# Shaping a nanobody against a FeoA-like domain

The starting design is a nanobody of 122 residues that the model cannot place with confidence on its target, a ferrous iron transporter FeoA-like domain-containing protein from Eubacteriales.

Target sequence: MTIVDGMIDGTYIVTDISMEGPIMRRLESLGINSGTKLRLMNRKRNGTVIIKVRGTRWAIGKDIAGGILVNPAEGEDANGSN

Starting nanobody: EVQVVESGGGLVQPGGSLRLSCAASGFSLSSDFADIGWYRQAPGNQHERVAIITFLGRTEYPDSVKGRFTISRDNAKNTGYLQMNSLKSEDTAVYYCATTLGIVPVDEYDYWGQGTQVTVSS

Backbone model:
């Protein structure tokens, strides 16, 4: 799934970035890469998503957000255990 | 420091054409992965979005302008454009350019120009 498909206030782990090299390098320079934990804060009417990474909120444009592939944070969420 | 300035508005007859420009400064449309949108507001109305072009070049238009308006961008000139053809009196409005930067801190992602008047009248 992409971060665009996430639930507001949901926490996710980046699995891949399917974008061209310059965009990937820019995200990596900001510490957003495979394995990064992020929280989806909001989606704007123009398709921009607001994410939180390590306490910092970032605005990510529609097409770029569509290239950030994620899974729900860690395997415990998948099992439903307490 | 991020700023956009519209130009190209004016008076035109029905059926005529205008090309609006949106000059960006303080950032790079390519390096900052910017999306560009055009909006308009007629007297007594709310803002209406009339075109968007994303960083990857995908465009969207509402039915009211589809087929008549074309948004484009020239990243080398750091400028977006709105080509308006087959203009009608109902297109009369102040037209605003807005940019959304693709990867920025949340307080710095969306910038609007001051607007340019387009008047379509006989």
């Amino acid at each position: 799934m992409t971060i665009v498909d996430g639930m507001i206030d949901g926490t996710y782990i980046v699995t891949d970035i399917s974008m061209e090299g310059p965009i990937m390098r820019r995200l990596e320079s900001l510490g957003i890469n495979s394995g990064t934990k992020l929280r989806l804060m909001n989606r704007k009417r123009n398709g921009t998503v607001i994410i939180k990474v390590r306490g910092t909120r970032w605005a990510i444009g529609k097409d770029i957000a569509g290239g950030i592939l994620v899974n729900p944070a860690e395997g415990e969420d998948a099992n439903g255990s307490n | 420091e991020v700023q956009v300035v519209e130009s190209g508005g004016g008076l035109v007859q029905p059926g005529g054409s205008l090309r609006l420009s949106c000059a960006a400064s303080g950032f790079s449309l390519s390096s900052d992965f910017a999306d560009i949108g055009w909006y308009r507001q007629a007297p007594g109305n709310q803002h209406e979005r009339v075109a968007i072009i994303t960083f990857l070049g995908r465009t969207e238009y509402p039915d009211s302008v589809k087929g008549r308006f074309t948004i484009s961008r020239d990243n080398a000139k750091n400028t977006g454009y709105l080509q308006m053809n087959s203009l009608k009196s109902e297109d009369t409005a102040v037209y605003y350019c807005a940019t959304t930067l693709g990867i920025v801190p949340v307080d710095e992602y969306d910038y609007w120009g001051q607007g340019t008047q387009v008047t379509v009248s006989s």

All structures and binding outcomes here are computational estimates, and none has been measured. Numbering runs sequentially along each chain, not by an antibody scheme, and residues belong to the nanobody unless marked as the target's. Each round mutates the best design so far, the incumbent, and is judged against it.

## Round 1: F33V+D35S

What happens when CDR1 gives up an aromatic ring and a negative charge, neither of which has a dependable partner?

The pair is predicted to diminish binding and is dropped. The nanobody's placement remains uncertain, so contacts cannot explain the loss.

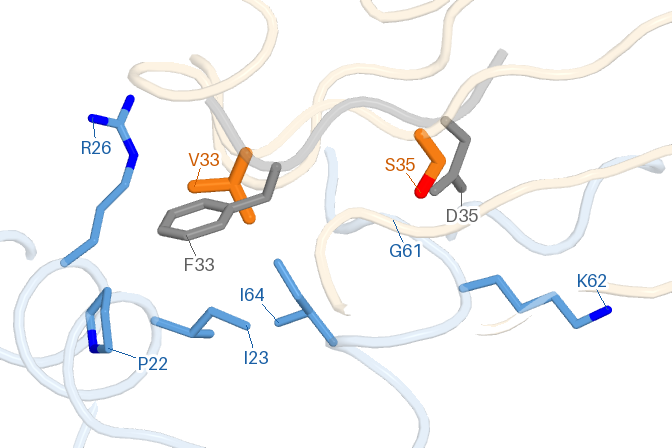
F33V+D35S with target P22, I23, R26, G61, K62 and I64, showing old side chains in gray, new ones in orange and target residues in blue. Here and below, any dashes link polar atoms that lie close in one sampled model; only those that persist from model to model count as bonds in the text.

## Round 2: F33V+R58E

With no reliable contacts known for either residue, how does F33V fare beside a charge reversal in CDR2?

It underperforms in silico, and the starting design stays. Again no settled pose emerges. Both losses share F33V, which casts suspicion on removing the ring, though neither isolates it.

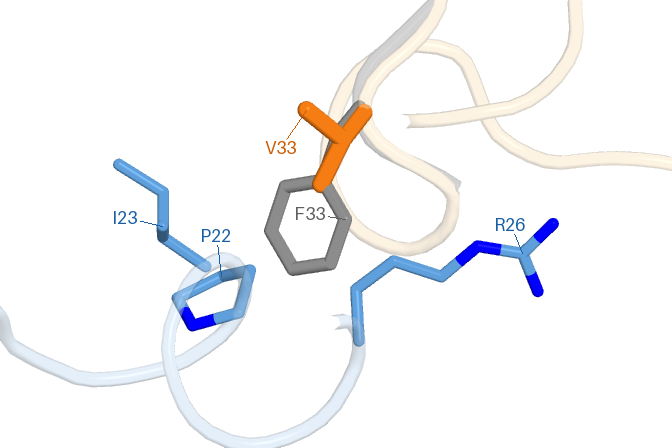
F33V with target P22, I23 and R26, the old binder laid onto the new pose.

## Round 3: V104S+V106A

Two CDR3 valines, also without established partners, become serine and alanine. What do the smaller side chains do?

The modelled interface improves, and this design becomes the incumbent. A defined pose appears, with backbone-to-backbone hydrogen bonds from S104 to target A59 and from A106 to target R57. A106 also nestles against target I50, R57 and W58.

The pattern suggests that CDR3 pairs with the edge of a target strand. Smaller side chains may let the backbones approach closely enough, though either mutation could be responsible.

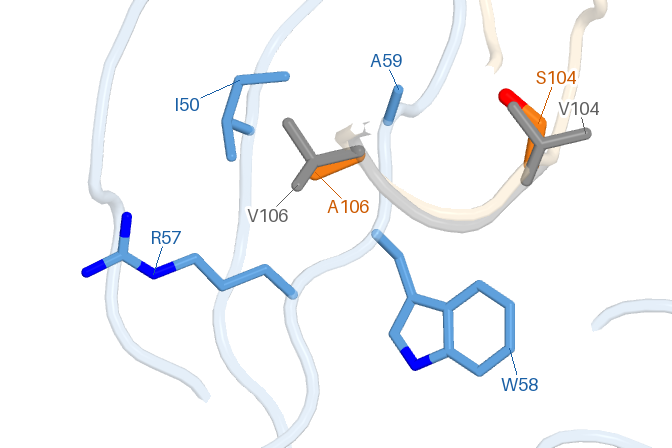
V104S+V106A with target I50, R57, W58 and A59.

## Round 4: F33N+G102A

F33 now rests against target P22, I23, R26 and I64, while G102 shares a backbone hydrogen bond with target G61. What follows from making the first polar and adding a methyl to the second?

The mutations are predicted to destabilize the complex severely and are discarded. The pose is no longer reliable. Asparagine is probably a poor cover for this largely nonpolar helical patch, and alanine may crowd a close backbone contact.

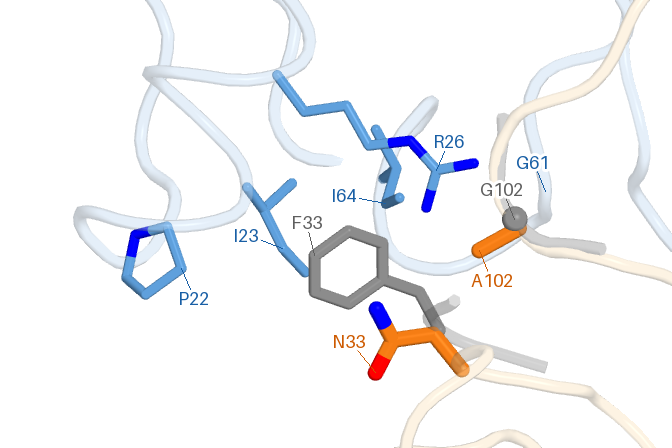
F33N+G102A with target P22, I23, R26, G61 and I64.

## Round 5: L56F+T100R

L56 in CDR2 touches target D63, and T100 in CDR3 hydrogen bonds to target N46. Does enlarging both matter?

Predicted binding is about the same, so the incumbent stays. F56 reaches target I23, D63 and I64, while R100 lies against target N46 and bonds to its backbone. However, F55 loses its contacts with target D63 and I64, so one ring may simply be taking over from its neighbor.

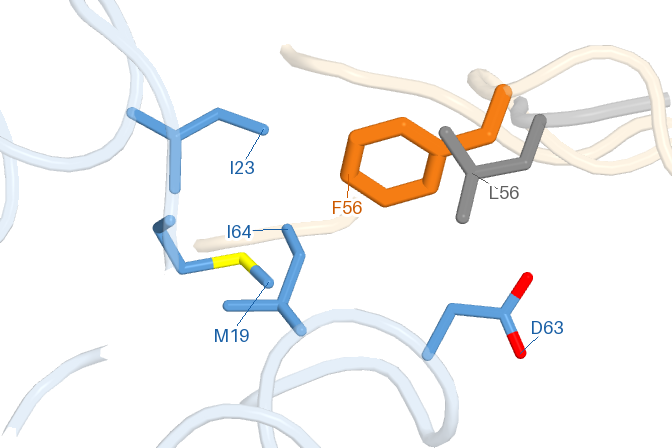
L56F with target M19, I23, D63 and I64.

## Round 6: S104H+A106I

S104 and A106 pair with the target backbone at A59 and R57, and A106 sits among target I50, R57 and W58. How does this stretch respond to larger side chains?

The variant is far less likely to bind, by the model, and is set aside. It has no dependable placement. As in round 3, the design with small residues here does better, plausibly because bulk obstructs strand pairing.

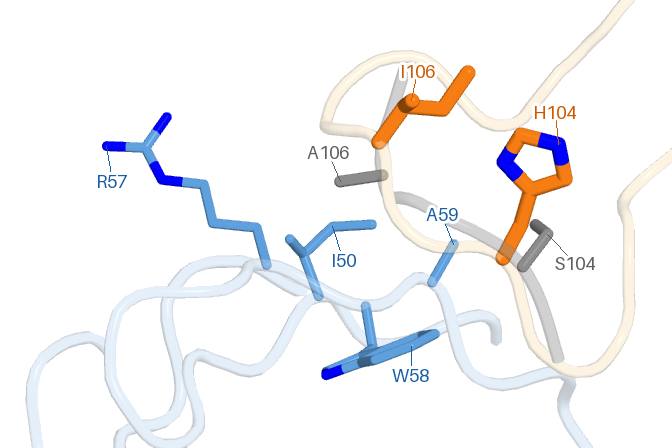
S104H+A106I with target I50, R57, W58 and A59.

## Round 7: F33Y+R58V

F33 covers target P22, I23, R26 and I64, and R58 forms a salt bridge with target D63. What if the ring gains a hydroxyl and the arginine becomes valine?

The design performs about equally in silico and is not adopted. Y33 keeps target I23 and I64, while V58 finds no lasting partner. Set beside the valine and asparagine variants at 33, this suggests that a ring matters there. The salt bridge from 58 looks dispensable.

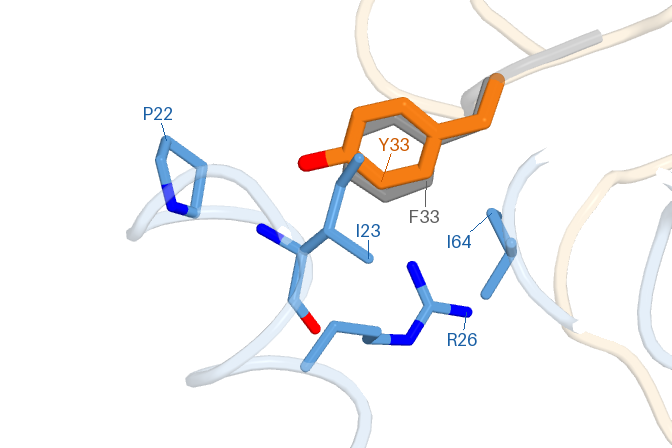
F33Y with target P22, I23, R26 and I64.

## Round 8: S104M+P105M

S104 bonds to the backbone of target A59, and P105 leans on target W58. What comes of two methionines here?

The modelled interface deteriorates, and the incumbent holds. The pose becomes uncertain. Proline restrains a loop and sits well against aromatic rings, so its removal may loosen CDR3, although added bulk at 104 could also be the cause.

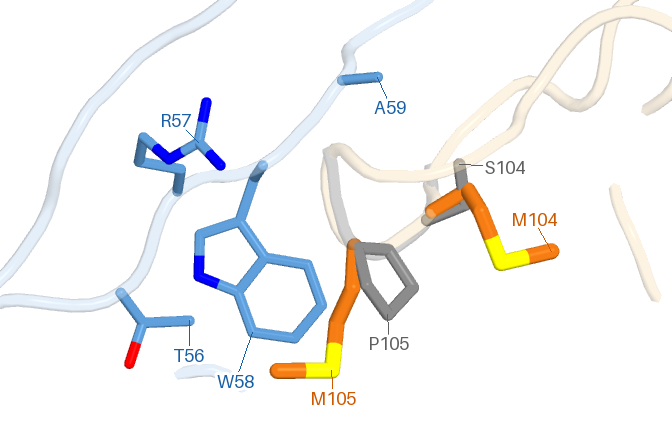
S104M+P105M with target T56, R57, W58 and A59.

## Round 9: T100Q+G102Y

T100 hydrogen bonds to target N46, and G102 meets target G61 backbone to backbone. How do glutamine and tyrosine compare?

They are predicted to diminish binding sharply and are rejected. The model can no longer place the nanobody reliably. Since position 100 accepts arginine in round 5, and both designs lacking G102 fare very poorly, the glycine is the likelier sensitive point. There may be no room for a side chain.

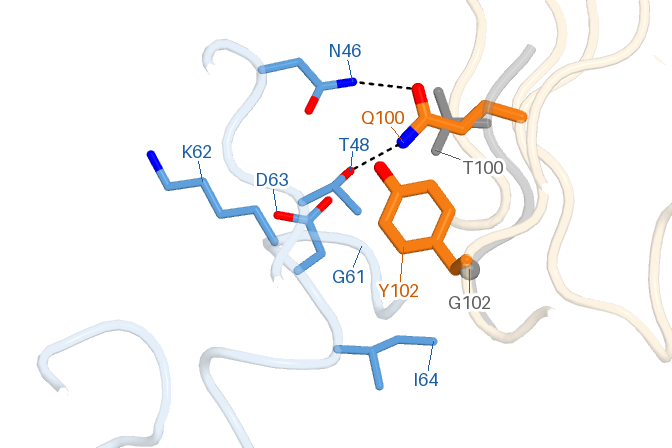
T100Q+G102Y with target N46, T48, G61, K62, D63 and I64.

## Round 10: D35S+L56R

D35 has no consistent target contact, and L56 lies against target D63. What is the effect of removing an acid and adding a base?

The pair is predicted to boost binding and is carried forward. R56 forms a salt bridge with target E20 and a hydrogen bond to the backbone of target D63, while S35 remains without a steady partner. A more positive nanobody plausibly suits these acidic residues, but both mutations shift the charge that way, and neither can take sole credit.

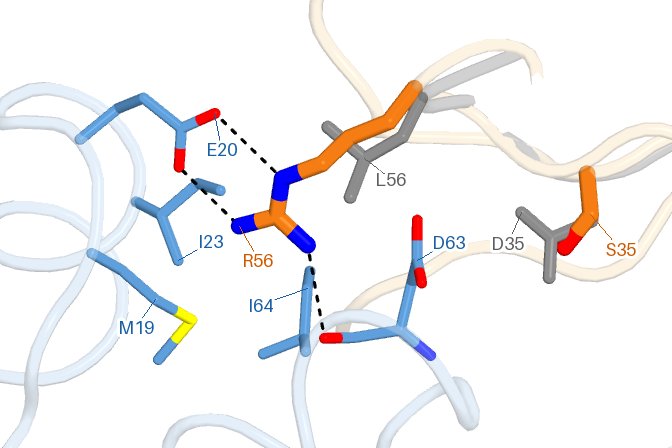
D35S+L56R with target M19, E20, I23, D63 and I64.

## Round 11: D107W+Y109T

In CDR3, D107 only grazes target R57, while Y109 lies across target K44, T48 and A59. What if 107 gains an aromatic side chain and 109 loses one?

The variant underperforms in silico and is dropped. W107 still only skims target R57. T109 keeps target A59 and hydrogen bonds to target K44, which also gains a salt bridge from D110. Elsewhere, T54 loses its hold on target D63, and T100 its bond to target N46. The tryptophan seems to add too little to offset these losses.

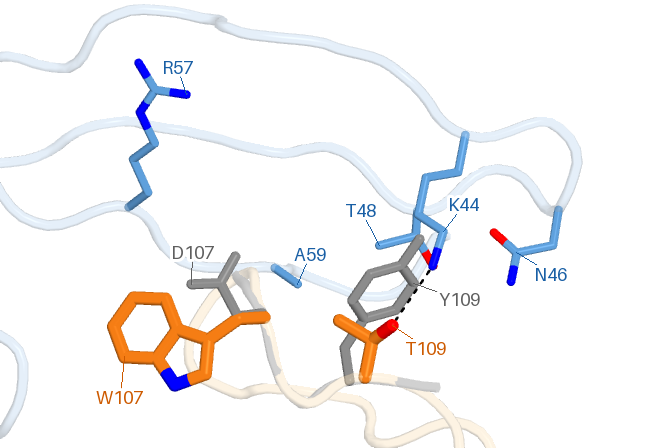
D107W+Y109T with target K44, N46, T48, R57 and A59.

## Round 12: D32N+F55W

D32 in CDR1 makes a salt bridge with target R26, and F55 in CDR2 contacts target I23, D63 and I64. How do a neutral amide and a larger ring fare?

The modelled interface is about as good as before, leaving the incumbent in place. N32 merely brushes target R26, and W55 lies against target E20 and I23. Either the salt bridge contributes little or the tryptophan compensates for it.

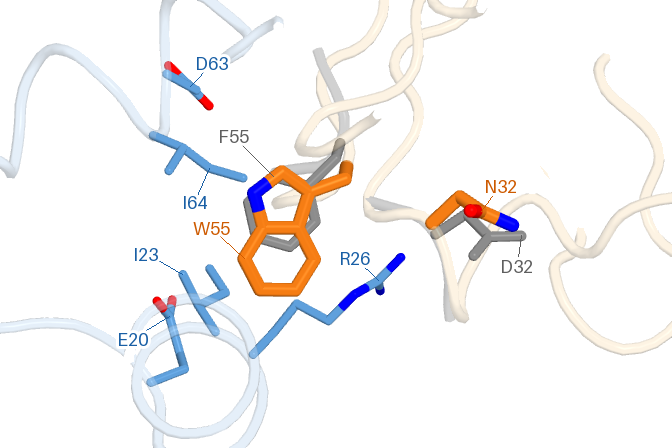
D32N+F55W with target E20, I23, R26, D63 and I64.

## Round 13: R56F

R56 pairs with the charge of target E20 and bonds to the backbone of target D63. What does phenylalanine do in its place?

The design is about as likely to bind, by the model, and R56 stays. F56 contacts target I23, D63 and I64, apparently trading polar bonds for packing of similar worth. A positive charge here therefore seems optional, which hints that D35S may contribute to the gain in round 10.

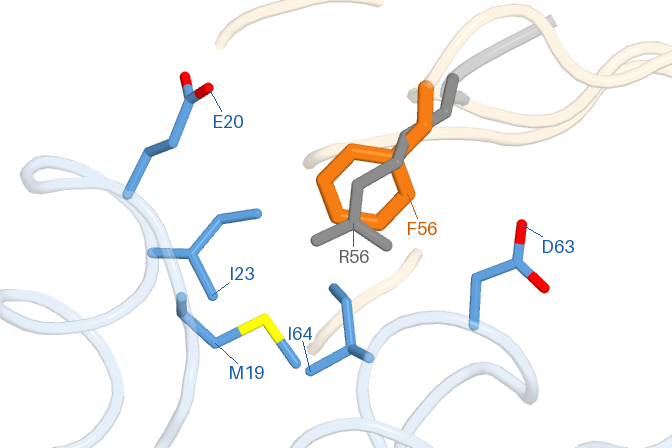
R56F with target M19, E20, I23, D63 and I64.

## Round 14: T54Q+T100A

T54 in CDR2 touches and hydrogen bonds to target D63, while T100 bonds to target N46. What happens when one threonine is lengthened and the other trimmed?

The mutations are predicted to stabilize the complex, and both join the incumbent. Q54 rests against target D63, and A100 lightly touches target N46 and T48. I52 now meets target N46. R56 reaches target M19 and bonds to target D63 through its own backbone, giving up its earlier bond to that residue's backbone. With both threonine hydrogen bonds gone, the gain may come from neighboring residues settling closer.

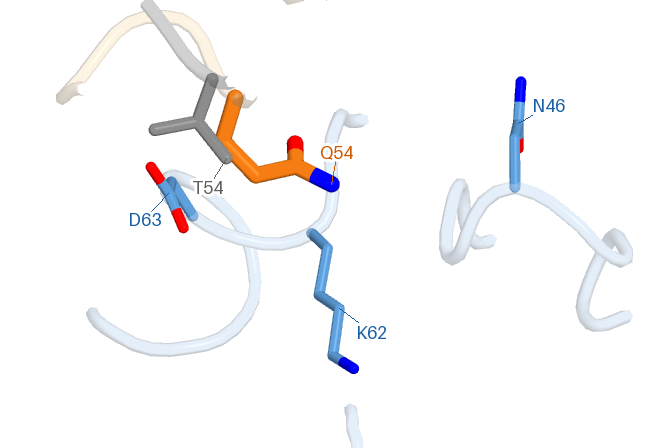
T54Q with target N46, K62 and D63.

## Round 15: I52L

I52 in CDR2 sits against target N46. Does it matter where its side chain branches?

The modelled interface deteriorates, so isoleucine is kept. L52 scarcely reaches target N46, and Y109 loses contact with target T48 and A59. Since the two residues have the same size and similar hydrophobicity, shape is the likely difference.

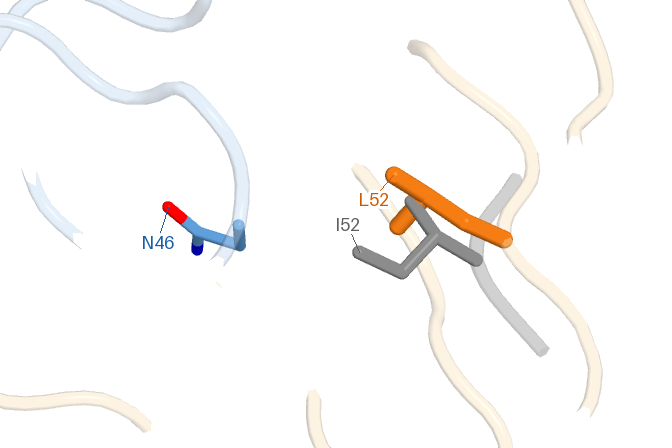
I52L with target N46.

## Round 16: I103F

I103 in CDR3 lies among target R26, L27, I60 and I64. How does this mostly hydrophobic site take an aromatic ring?

The mutation is predicted to diminish binding and is not kept. F103 retains those partners and adds target L30, while F55 gains a backbone hydrogen bond to target D63 and D110 a salt bridge with target K44. Yet F33 loses target R26 and I64, and Y109 loses target T48. The ring may displace F33 from their shared patch, costing more than the new contacts return.

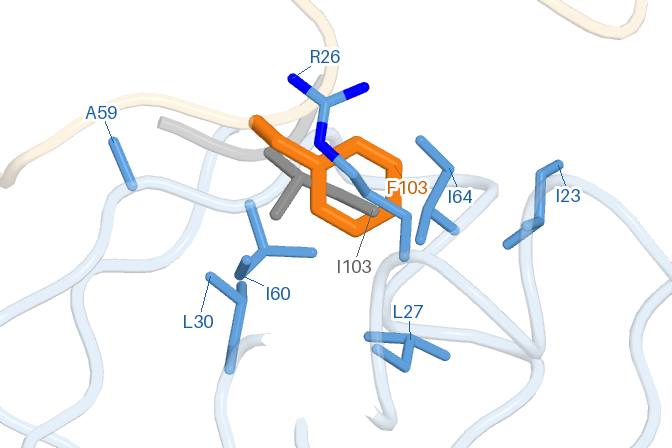
I103F with target I23, R26, L27, L30, A59, I60 and I64.

## Round 17: R58T

In the incumbent, R58 makes only glancing contact with target K62 and D63. What does a short polar residue do here?

It is predicted to boost binding and enters the incumbent. T58 sits against target D63 and hydrogen bonds to it through both backbone and side chain. R56 gains target I23 and I64 and regains its bond to the backbone of target D63, although F33 loses target I64 and Y109 loses target T48 and A59. Threonine probably lets CDR2 close around the aspartate more snugly than a long, flexible arginine does.

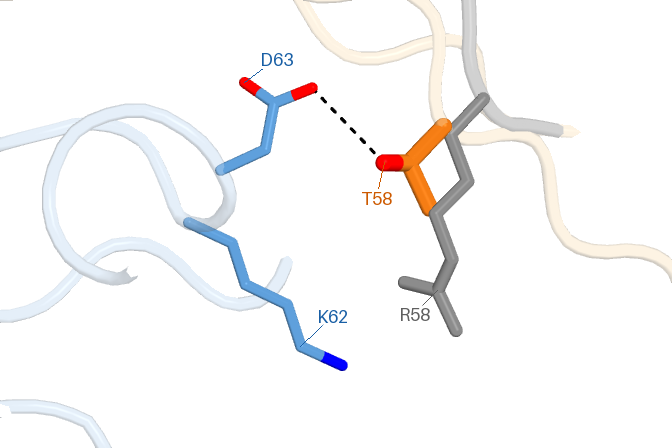
R58T with target K62 and D63.

## Round 18: T58F+I103V

T58 hydrogen bonds to target D63, and I103 contacts target R26, L27 and I60. What results from a ring at the first position and a shorter side chain at the second?

The variant is less likely to bind, by the model, and the incumbent stands. F58 has no stable partner, whereas V103 keeps the isoleucine's contacts and adds target I64. R56 loses what it gained in round 17, though Y109 recovers target T48 and A59 and the F55 backbone bonds to target D63. Losing the threonine's bonds is the likelier cause, but the mutations are not tested separately.

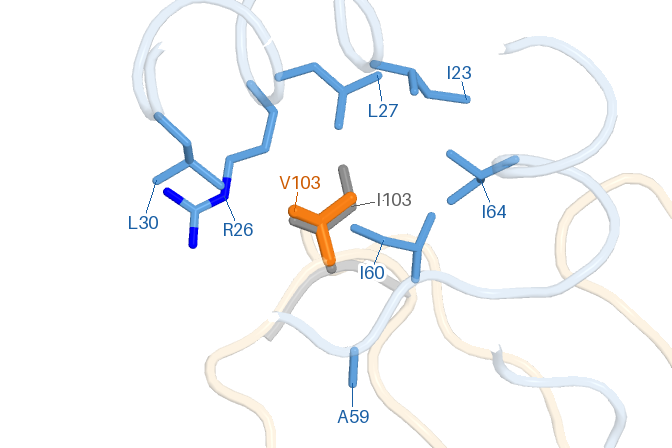
I103V with target I23, R26, L27, L30, A59, I60 and I64.

## The resulting design: D35S+T54Q+L56R+R58T+T100A+V104S+V106A

The best design overall comes from round 17. It far outperforms the starting nanobody in silico, and its interface is modelled with confidence.

Final nanobody: EVQVVESGGGLVQPGGSLRLSCAASGFSLSSDFASIGWYRQAPGNQHERVAIIQFRGTTEYPDSVKGRFTISRDNAKNTGYLQMNSLKSEDTAVYYCATALGISPADEYDYWGQGTQVTVSS

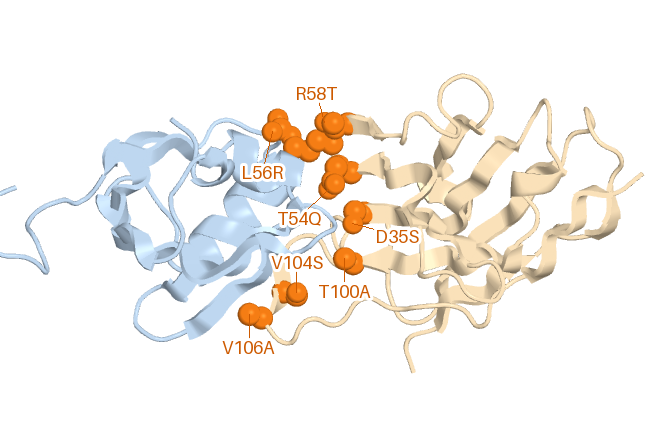
The whole final complex, with the target in pale blue, the nanobody in pale orange and side chains that differ from the start as orange spheres.

## What this target wants from a binder

The predictions favor a CDR3 that lies backbone to backbone with the target, with G102, S104 and A106 bonding to target G61, A59 and R57. That calls for glycine at 102 and small residues at 104 and 106, with P105 against target W58. Nearby, the target's helical patch suits an aromatic ring at 33 and isoleucine at 103.

In CDR2, they favor hydrogen bonds around target D63, supplied by R56, G57 and a short, polar T58. Position 56 accepts either arginine, which reaches target E20, or phenylalanine. I52 and Q54 meet target N46. Salt bridges from E60 to target K62 and from D110 to target K44 also appear, though neither position is tested by mutation.

The predictions argue against bulk along the paired stretch of CDR3, leucine at 52 and phenylalanine at 103. Designs that lose the ring at 33 or the proline at 105 also fare worse, though always alongside a second mutation. Extra contacts are no assurance of better predicted binding when they come at a neighbor's expense.